Q: The target is an elongation factor Tu-like protein from Propionibacteriales, possibly just one domain of it, and the binder is a nanobody.

Target sequence: MTSMGKFIFEIRDAFDPLDGYEGDVTLAGVRVDYDGDSLAVGDTLLVPVSGGRTVRSTVAQFPLTSFTDRDLRAISVVGVTAADVLIGSRAERATD

Starting nanobody: EVQLVESGGGLVQAGGSLRLSCVASGITFGKLAMAWYRQPPGNERDWVATIIGRVTSYADSVKGRFTVSRDNAKNTLYLQMNSLEPEDTATYYCWDNYRNIWGQGTLVTVSS

Computed backbone of the complex, before any changes:
């Protein structure tokens, strides 16, 4: 049963999380399409990497504490590093 | 100890340009979010622009006219304001998301 909505995120920068923040990488970028519930800690985010492959990452934290920009997001995830992330690619919440 | 100091405000005629600076001290200028806000006289503080790493985003009212940027070597955040309108009159504040700190503000007055 899949009850989670669509969440598509264009990755425009990726960098190591600041000290005291969770995850293996912070992804910065913009939402380009979404529906339903907001992305949440623990959700699976499918992140494109080199070689045409996609890795399953786990959302660990949202370092940006204000959402005054409707679409701007910073998302820290576990399971992929800054070096592997394709800047300009789109990550998607897994909907199984 | 972290401090943010804005500068570059002043009086400018409509259609003109102005460049604001925000100098950060006591912080290693990193890739975390910094932002510009503004408070028009008698109104609430409004978001203007944010920069996270190399990613920028803007309020609809300033898109195409304002550009946020930063110079890590100088620990300085900039706001380039072009095609200024009287509605841009406000005190402009620099904000650091990580530590939730604000500068003291710099006044911009745009005359018609």
């Amino acid at each position: 049963m899949t009850s989670m909505g669509k969440f598509i995120f264009e990755i425009r920068d990726a960098f190591d999380p600041l000290d005291g923040y969770e995850g293996d990488v912070t992804l910065a970028g913009v939402r380009v399409d979404y529906d339903g519930d907001s992305l949440a800690v623990g959700d699976t985010l499918l992140v494109p990497v080199s070689g045409g492959r996609t890795v399953r990452s786990t959302v660990a934290q949202f370092p940006l504490t204000s959402f005054t920009d409707r679409d701007l997001r910073a998302i820290s995830v576990v399971g992929v590093t800054a070096a592997d992330v394709l800047i300009g690619s789109r990550a998607e919440r897994a909907t199984d | 100890e972290v401090q943010l100091v804005e500068s570059g405000g002043g009086l400018v005629q409509a259609g003109g340009s102005l460049r604001l600076s925000c100098v950060a001290s006591g912080i290693t200028f990193g890739k975390l979010a910094m932002a510009w806000y503004r408070q028009p006289p008698g109104n609430e503080r409004d978001w203007v622009a944010t920069i996270i790493g190399r990613v920028t985003s803007y309020a609809d009212s300033v898109k195409g006219r304002f550009t946020v940027s930063r110079d890590n070597a100088k620990n300085t955040l900039y706001l380039q304001m072009n095609s200024l309108e009287p509605e841009d009159t406000a005190t402009y504040y620099c904000w650091d998301n990580y530590r939730n700190i604000w500068g003291q503000g710099t006044l911009v007055t745009v005359s018609s």

How does this design sit?

A: All structures here, and all verdicts on whether binding rises, falls or holds, come from computation rather than measurement. Numbering runs sequentially along each chain, not by an antibody scheme.

In CDR1, K31 and L32 lie against target F15 and L18. CDR2 covers target R12, F15, A28 and L72 with T50, I52 and V55, while R54 and S57 bond to target D13 and D69. Framework W47 meets target T68 and D69. In CDR3, W95 and N97 engage the target's P63 to S66 loop, and Y98 reaches its L18 to Y21 loop. This design is the initial reference for judging mutants.

Q: What happens with G53L, R54W and Y98F together?

A: The mutant ranks far worse and cannot be placed reliably. In the reference, G53 skims target D13 and F15, R54 forms a salt bridge with D13, and Y98 hydrogen-bonds to the target's D19 backbone. Adding CDR2 bulk while removing the charge and hydroxyl could disturb any of these.

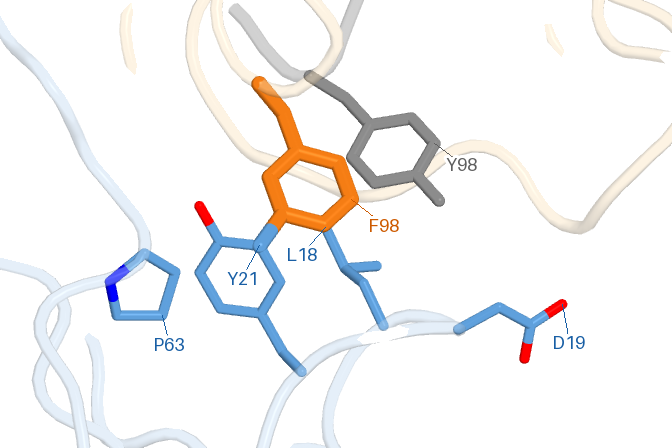
Y98F is shown near target L18, D19, Y21 and P63, with the old side chain gray, the new one orange and target residues blue. Throughout, dashed lines are the polar contacts of just the one model drawn; the text counts only contacts that most of the models share.

Q: And R54D, V55E and Y98V?

A: A large predicted loss, with no dependable placement. An acid at 54 may be repelled by target D13, glutamate replaces a nonpolar contact with target R12 and A28, and valine lacks tyrosine's reach. Their separate effects are unknown.

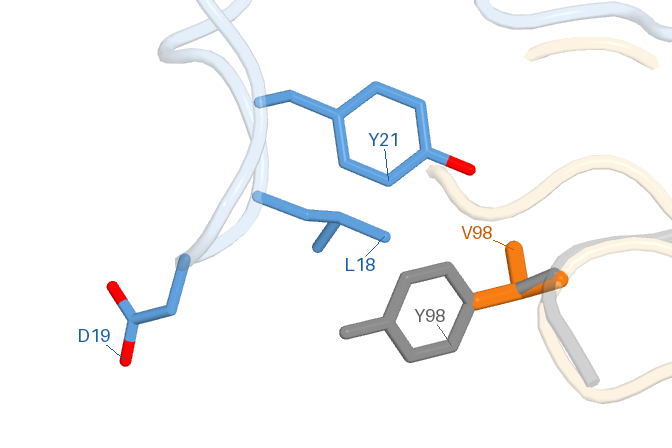
Y98V, laid onto the reference pose, appears with target L18, D19 and Y21.

Q: How does S57W fare in CDR2?

A: It ranks worse. Serine hydrogen-bonds to target D69 and touches L72, whereas tryptophan keeps only L72. The pose shifts: binder T50 gains target F67, but W47 loses target T68 and D69, and I52 loses A28. The ring probably needs too much room.

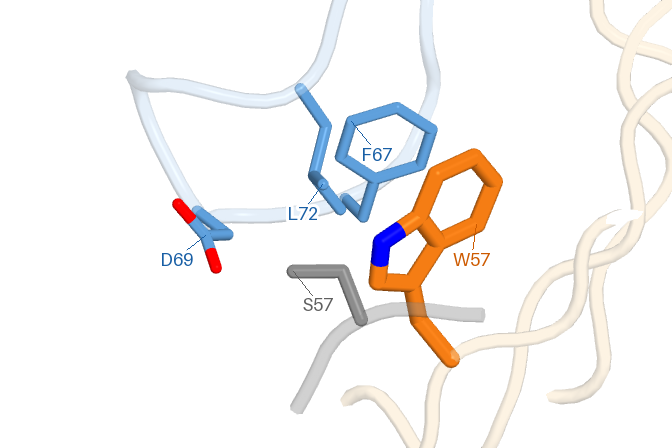
S57W is shown with target F67, D69 and L72.

Q: What about N97Q in CDR3?

A: Predicted affinity is essentially unchanged, so asparagine stays. Glutamine still touches target L64, and exchanges hydrogen bonds to P63 and T65 for one to the S66 backbone. The longer amide apparently finds an adequate alternative.

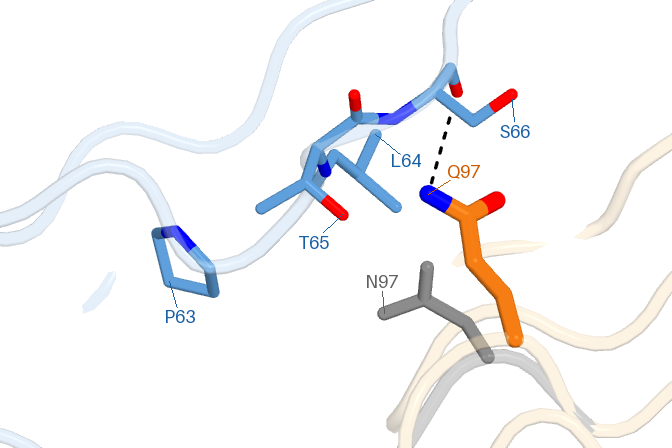
N97Q appears beside target P63, L64, T65 and S66.

Q: What does S57E do?

A: It is computed to be unfavorable. The bond to target D69 disappears, plausibly because glutamate is longer and shares its charge. Binder W47 and T50 pick up target F67, but W47 loses D69, I52 loses A28 and N97 loses L64.

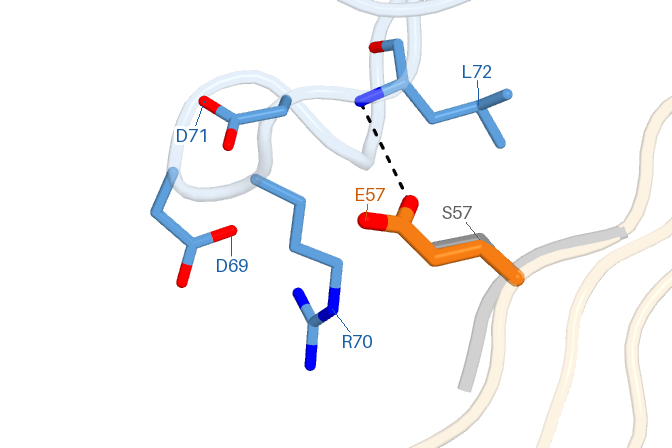
S57E is drawn with target D69, R70, D71 and L72.

Q: And S57F?

A: Predicted affinity is far lower, and the binding arrangement becomes uncertain. A rigid ring may not fit where serine meets target D69 and L72, though why it fares worse than tryptophan is unclear.

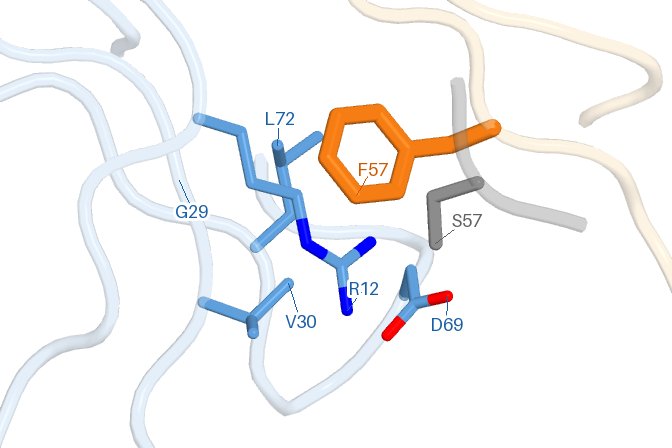
S57F is shown among target R12, G29, V30, D69 and L72.

Q: What comes of K31T, I52Y and Y98D?

A: Together they rank worse. T31 retains target F15, and Y52 trades L72 for T26 and A74. D98 hydrogen-bonds to target Y21 but gives up L18 and the D19 backbone, while binder N97 loses L64. Lost nonpolar contact may matter, but no single substitution can be blamed.

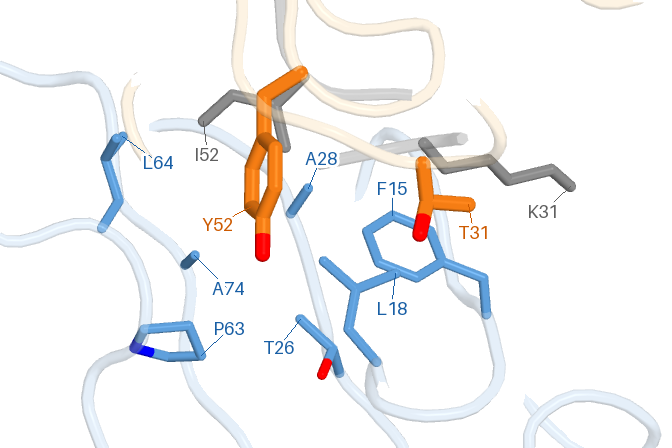
I52Y and K31T appear with target residues including F15, L18, T26 and A28.

Q: How about S57H?

A: A predicted loss. Histidine preserves the hydrogen bond to target D69 but leaves L72, and binder I52 loses target F15. Keeping that bond seems insufficient with a larger side chain.

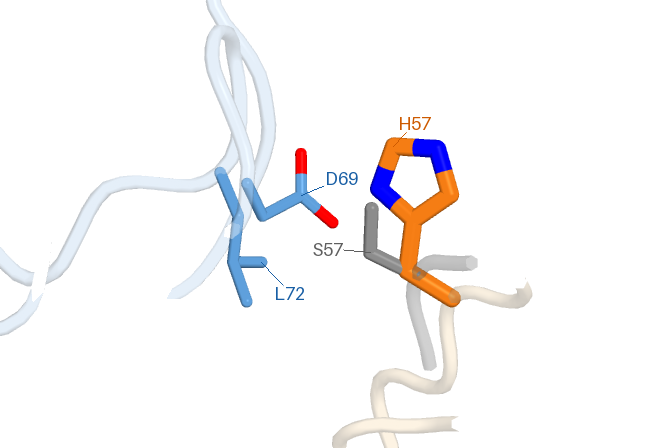
S57H is shown beside target D69 and L72.

Q: What is the effect of R54Y?

A: Predicted affinity is lower. The backbone hydrogen bond to target D13 survives, but arginine's salt bridge and close packing go. This suggests that a long, positive side chain suits the aspartate.

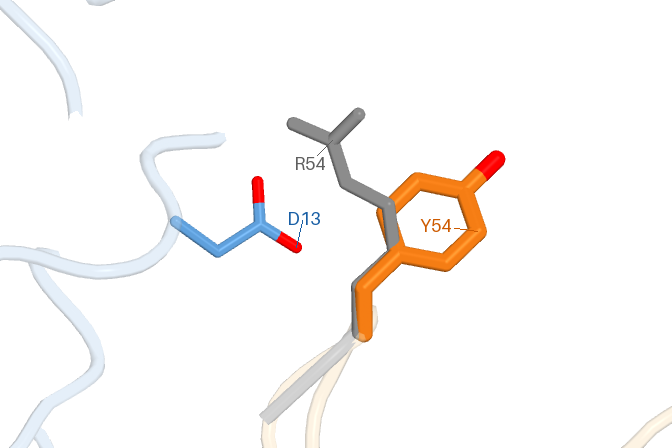
R54Y is drawn with target D13.

Q: And S57A?

A: It ranks about level, and serine is kept. Alanine still touches target D69, without the hydrogen bond or the L72 contact. Alongside the larger replacements, this implies that smallness matters more than the hydroxyl.

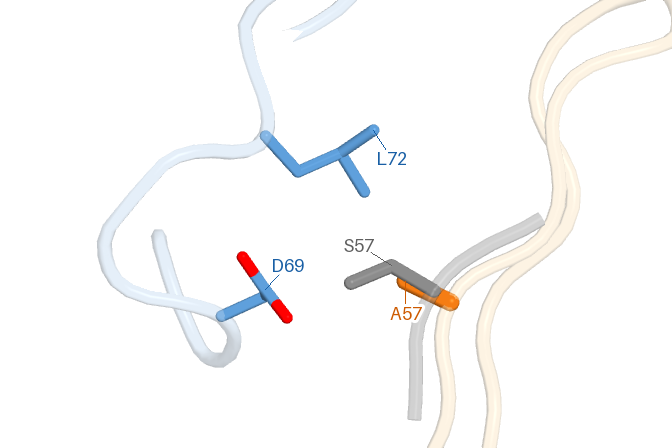
S57A appears with target D69 and L72.

Q: What does N97D do?

A: It gives a predicted gain and becomes the reference. Asparagine bonds to the target's P63 backbone and T65; aspartate drops P63 and the L64 contact, but bonds to both backbone and side chain of T65 and S66. A carboxylate is a good acceptor for backbone NH and hydroxyl groups, which probably explains the fit.

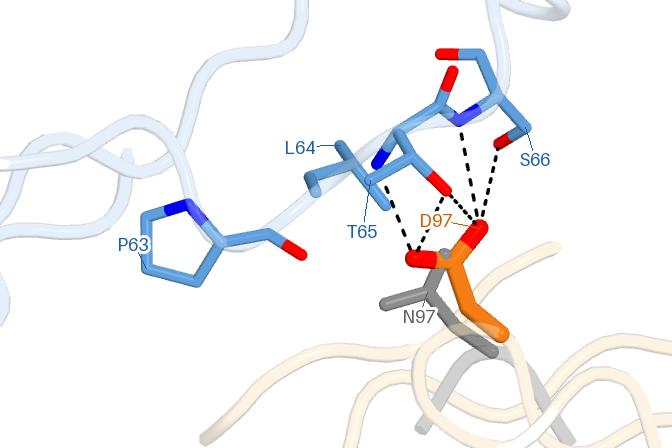
N97D is shown against target P63, L64, T65 and S66.

Q: With D97 in place, how does L32V compare?

A: There is no clear predicted change, so leucine stays. The shorter valine still reaches target L18. Binder K31 gains a salt bridge with target D13, and Y98 regains L18, without evident benefit.

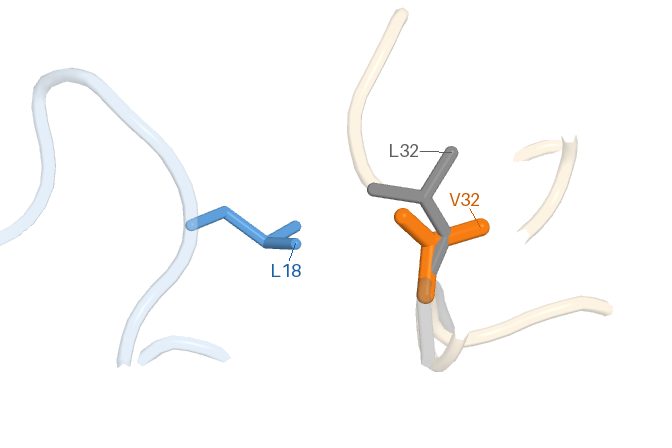
L32V is drawn beside target L18.

Q: What about T50N, I52F and V55F?

A: The combination ranks far worse and has no trustworthy pose. In the reference, T50 and V55 rest on target L72, with I52 loosely nearby. Two added rings may crowd this patch, or asparagine may be too polar for it.

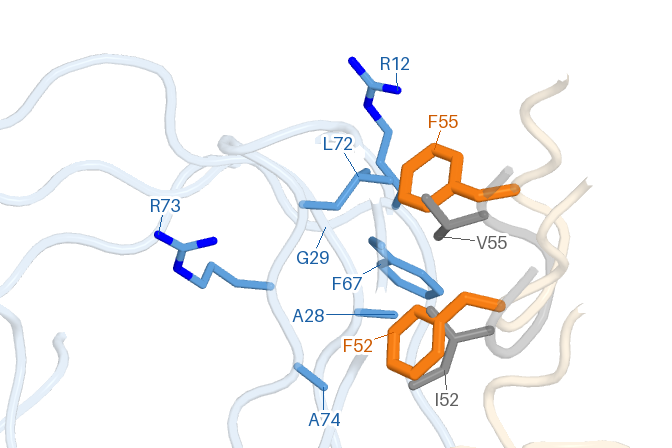
I52F and V55F appear with target residues including R12, A28, L72 and A74.

Q: And G53N, W95Q and Y98W?

A: This set is computed to be strongly unfavorable, leaving the placement unresolved. It adds a side chain near target D13 and F15, removes the ring resting on S66, and enlarges the one against Y21. Any of these could be responsible.

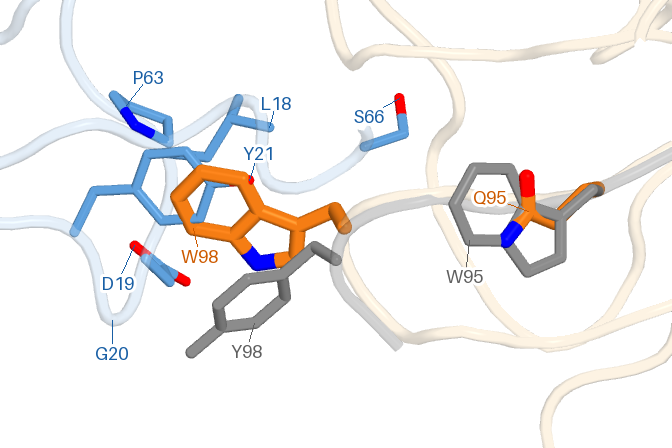
Y98W and W95Q, laid onto the reference pose, are shown with target residues including L18, Y21 and S66.

Q: How does I52V fare?

A: Predicted affinity holds roughly steady, and the reference stands. Isoleucine only grazes target F15, A28, L64, L72 and A74, while valine settles against A28 and L72. The extra carbon appears dispensable.

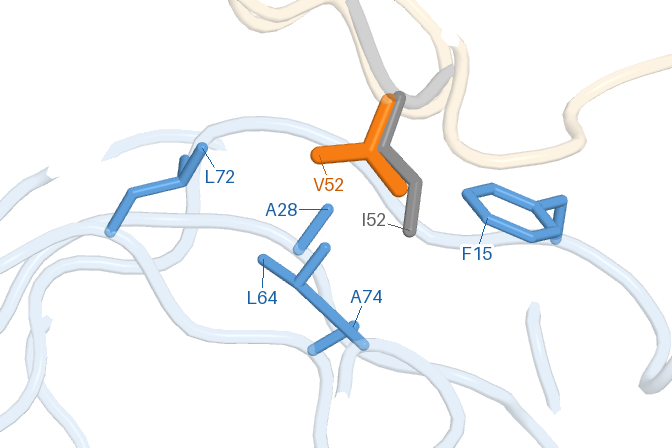
I52V is shown among target F15, A28, L64, L72 and A74.

Q: What happens with V55M, S57K and D97N?

A: A large predicted loss, and no credible pose. The mutant lengthens the side chains facing target A28 and D69, and gives up the carboxylate at T65 and S66. Lysine might pair with D69, but its size fits the earlier trouble at 57; its own share is not isolated.

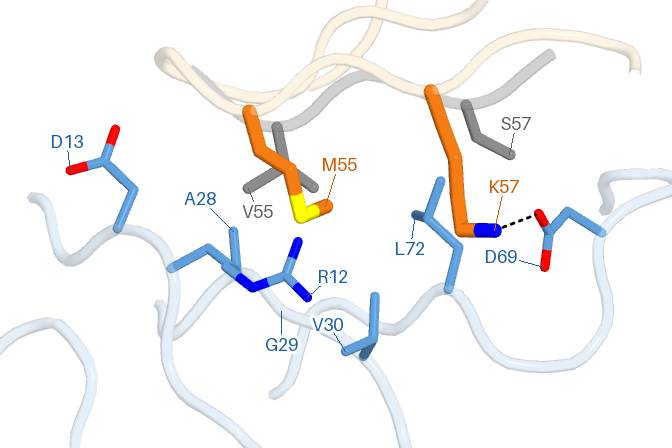
V55M and S57K appear with target residues including R12, A28, D69 and L72.

Q: What about F29V, L32V and Y98R?

A: The mutant ranks better, and all three substitutions carry forward. R98 adds target G20 to tyrosine's Y21 contact, V32 only brushes L18, and position 29 has no steady contact before or after. Binder K31 moves from target F15 to a backbone-to-backbone hydrogen bond with D19, I52 gains L18, and V55 loses L72. A closer fit to the target's L18 to Y21 loop may be the reason, but the credit cannot be divided.

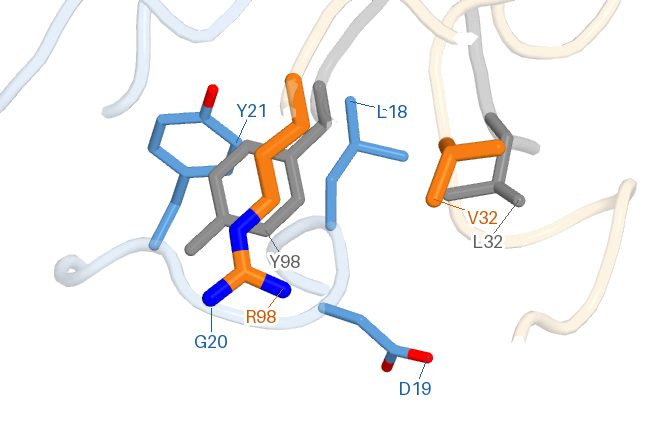
Y98R and L32V are drawn with target L18, D19, G20 and Y21.

Q: What does I52V do in this background?

A: Predicted affinity is higher, making this the reference. Isoleucine rests on target L18, while valine only lightly meets F15, L18, A28, L72 and A74. The contacts do not explain the gain, but the earlier neutral result suggests that the effect depends on surrounding residues.

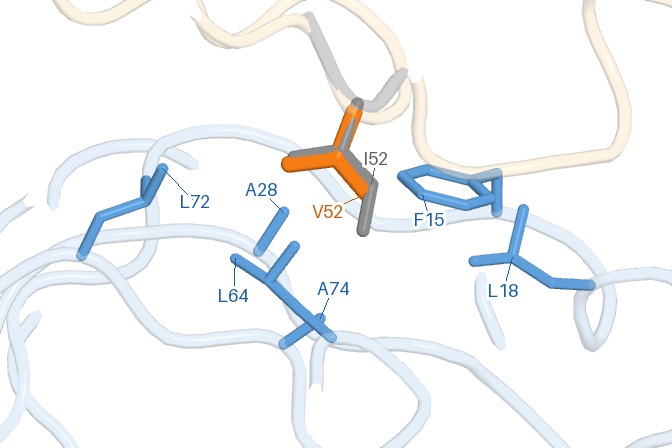
I52V appears among target F15, L18, A28, L64, L72 and A74.

Q: And G53L alone?

A: It ranks worse. Glycine skims target D13 and F15; leucine presses against these plus A14, L18, T26 and A28, while binder R98 loses target D19. Despite the added contact, a side chain here may strain the loop or disturb its seating.

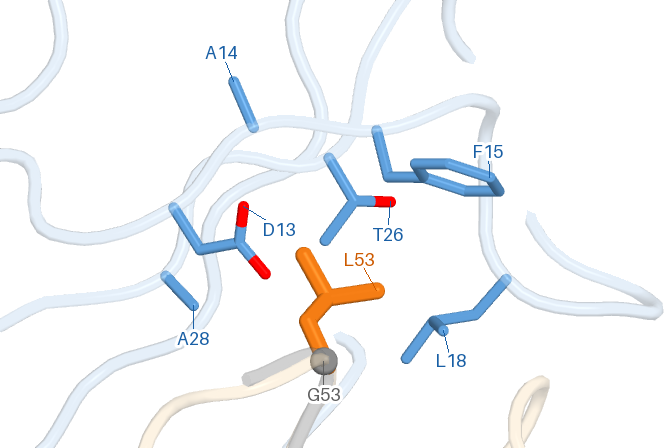
G53L is shown with target D13, A14, F15, L18, T26 and A28.

Q: Which design is best overall?

A: The one carrying F29V, L32V, I52V, N97D and Y98R. It ranks far better than the start, and its interface is predicted with confidence.

Final nanobody: EVQLVESGGGLVQAGGSLRLSCVASGITVGKVAMAWYRQPPGNERDWVATIVGRVTSYADSVKGRFTVSRDNAKNTLYLQMNSLEPEDTATYYCWDDRRNIWGQGTLVTVSS

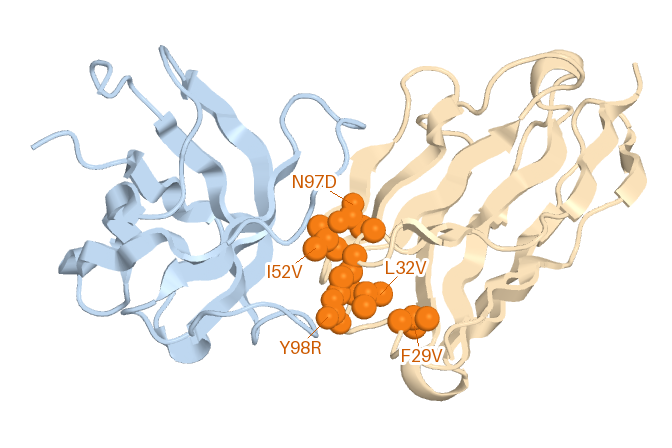
The whole final complex is shown with the target pale blue, the binder pale orange and the changed side chains as orange spheres.

Q: What does this target want from a binder?

A: The predictions favor aspartate at binder position 97, accepting hydrogen bonds from target T65 and S66, and arginine at 54 against target D13, although the final model shows packing and a backbone bond there without the salt bridge. Binder K31 holds target D19 through its backbone, and R98 lies along D19 to Y21, though arginine's benefit appears only in combination. Aromatic Y37, W47 and W95 cover target S66, T68 and D69, while compact T50 and V55 meet L72, R12 and A28; none of these is varied alone.

Elsewhere in CDR2, the predictions favor small residues: valine at 52 in the final background, glycine at 53, and serine or alanine at 57. They argue against bulk at 53 or 57, an acid facing target D69, and trading away R54.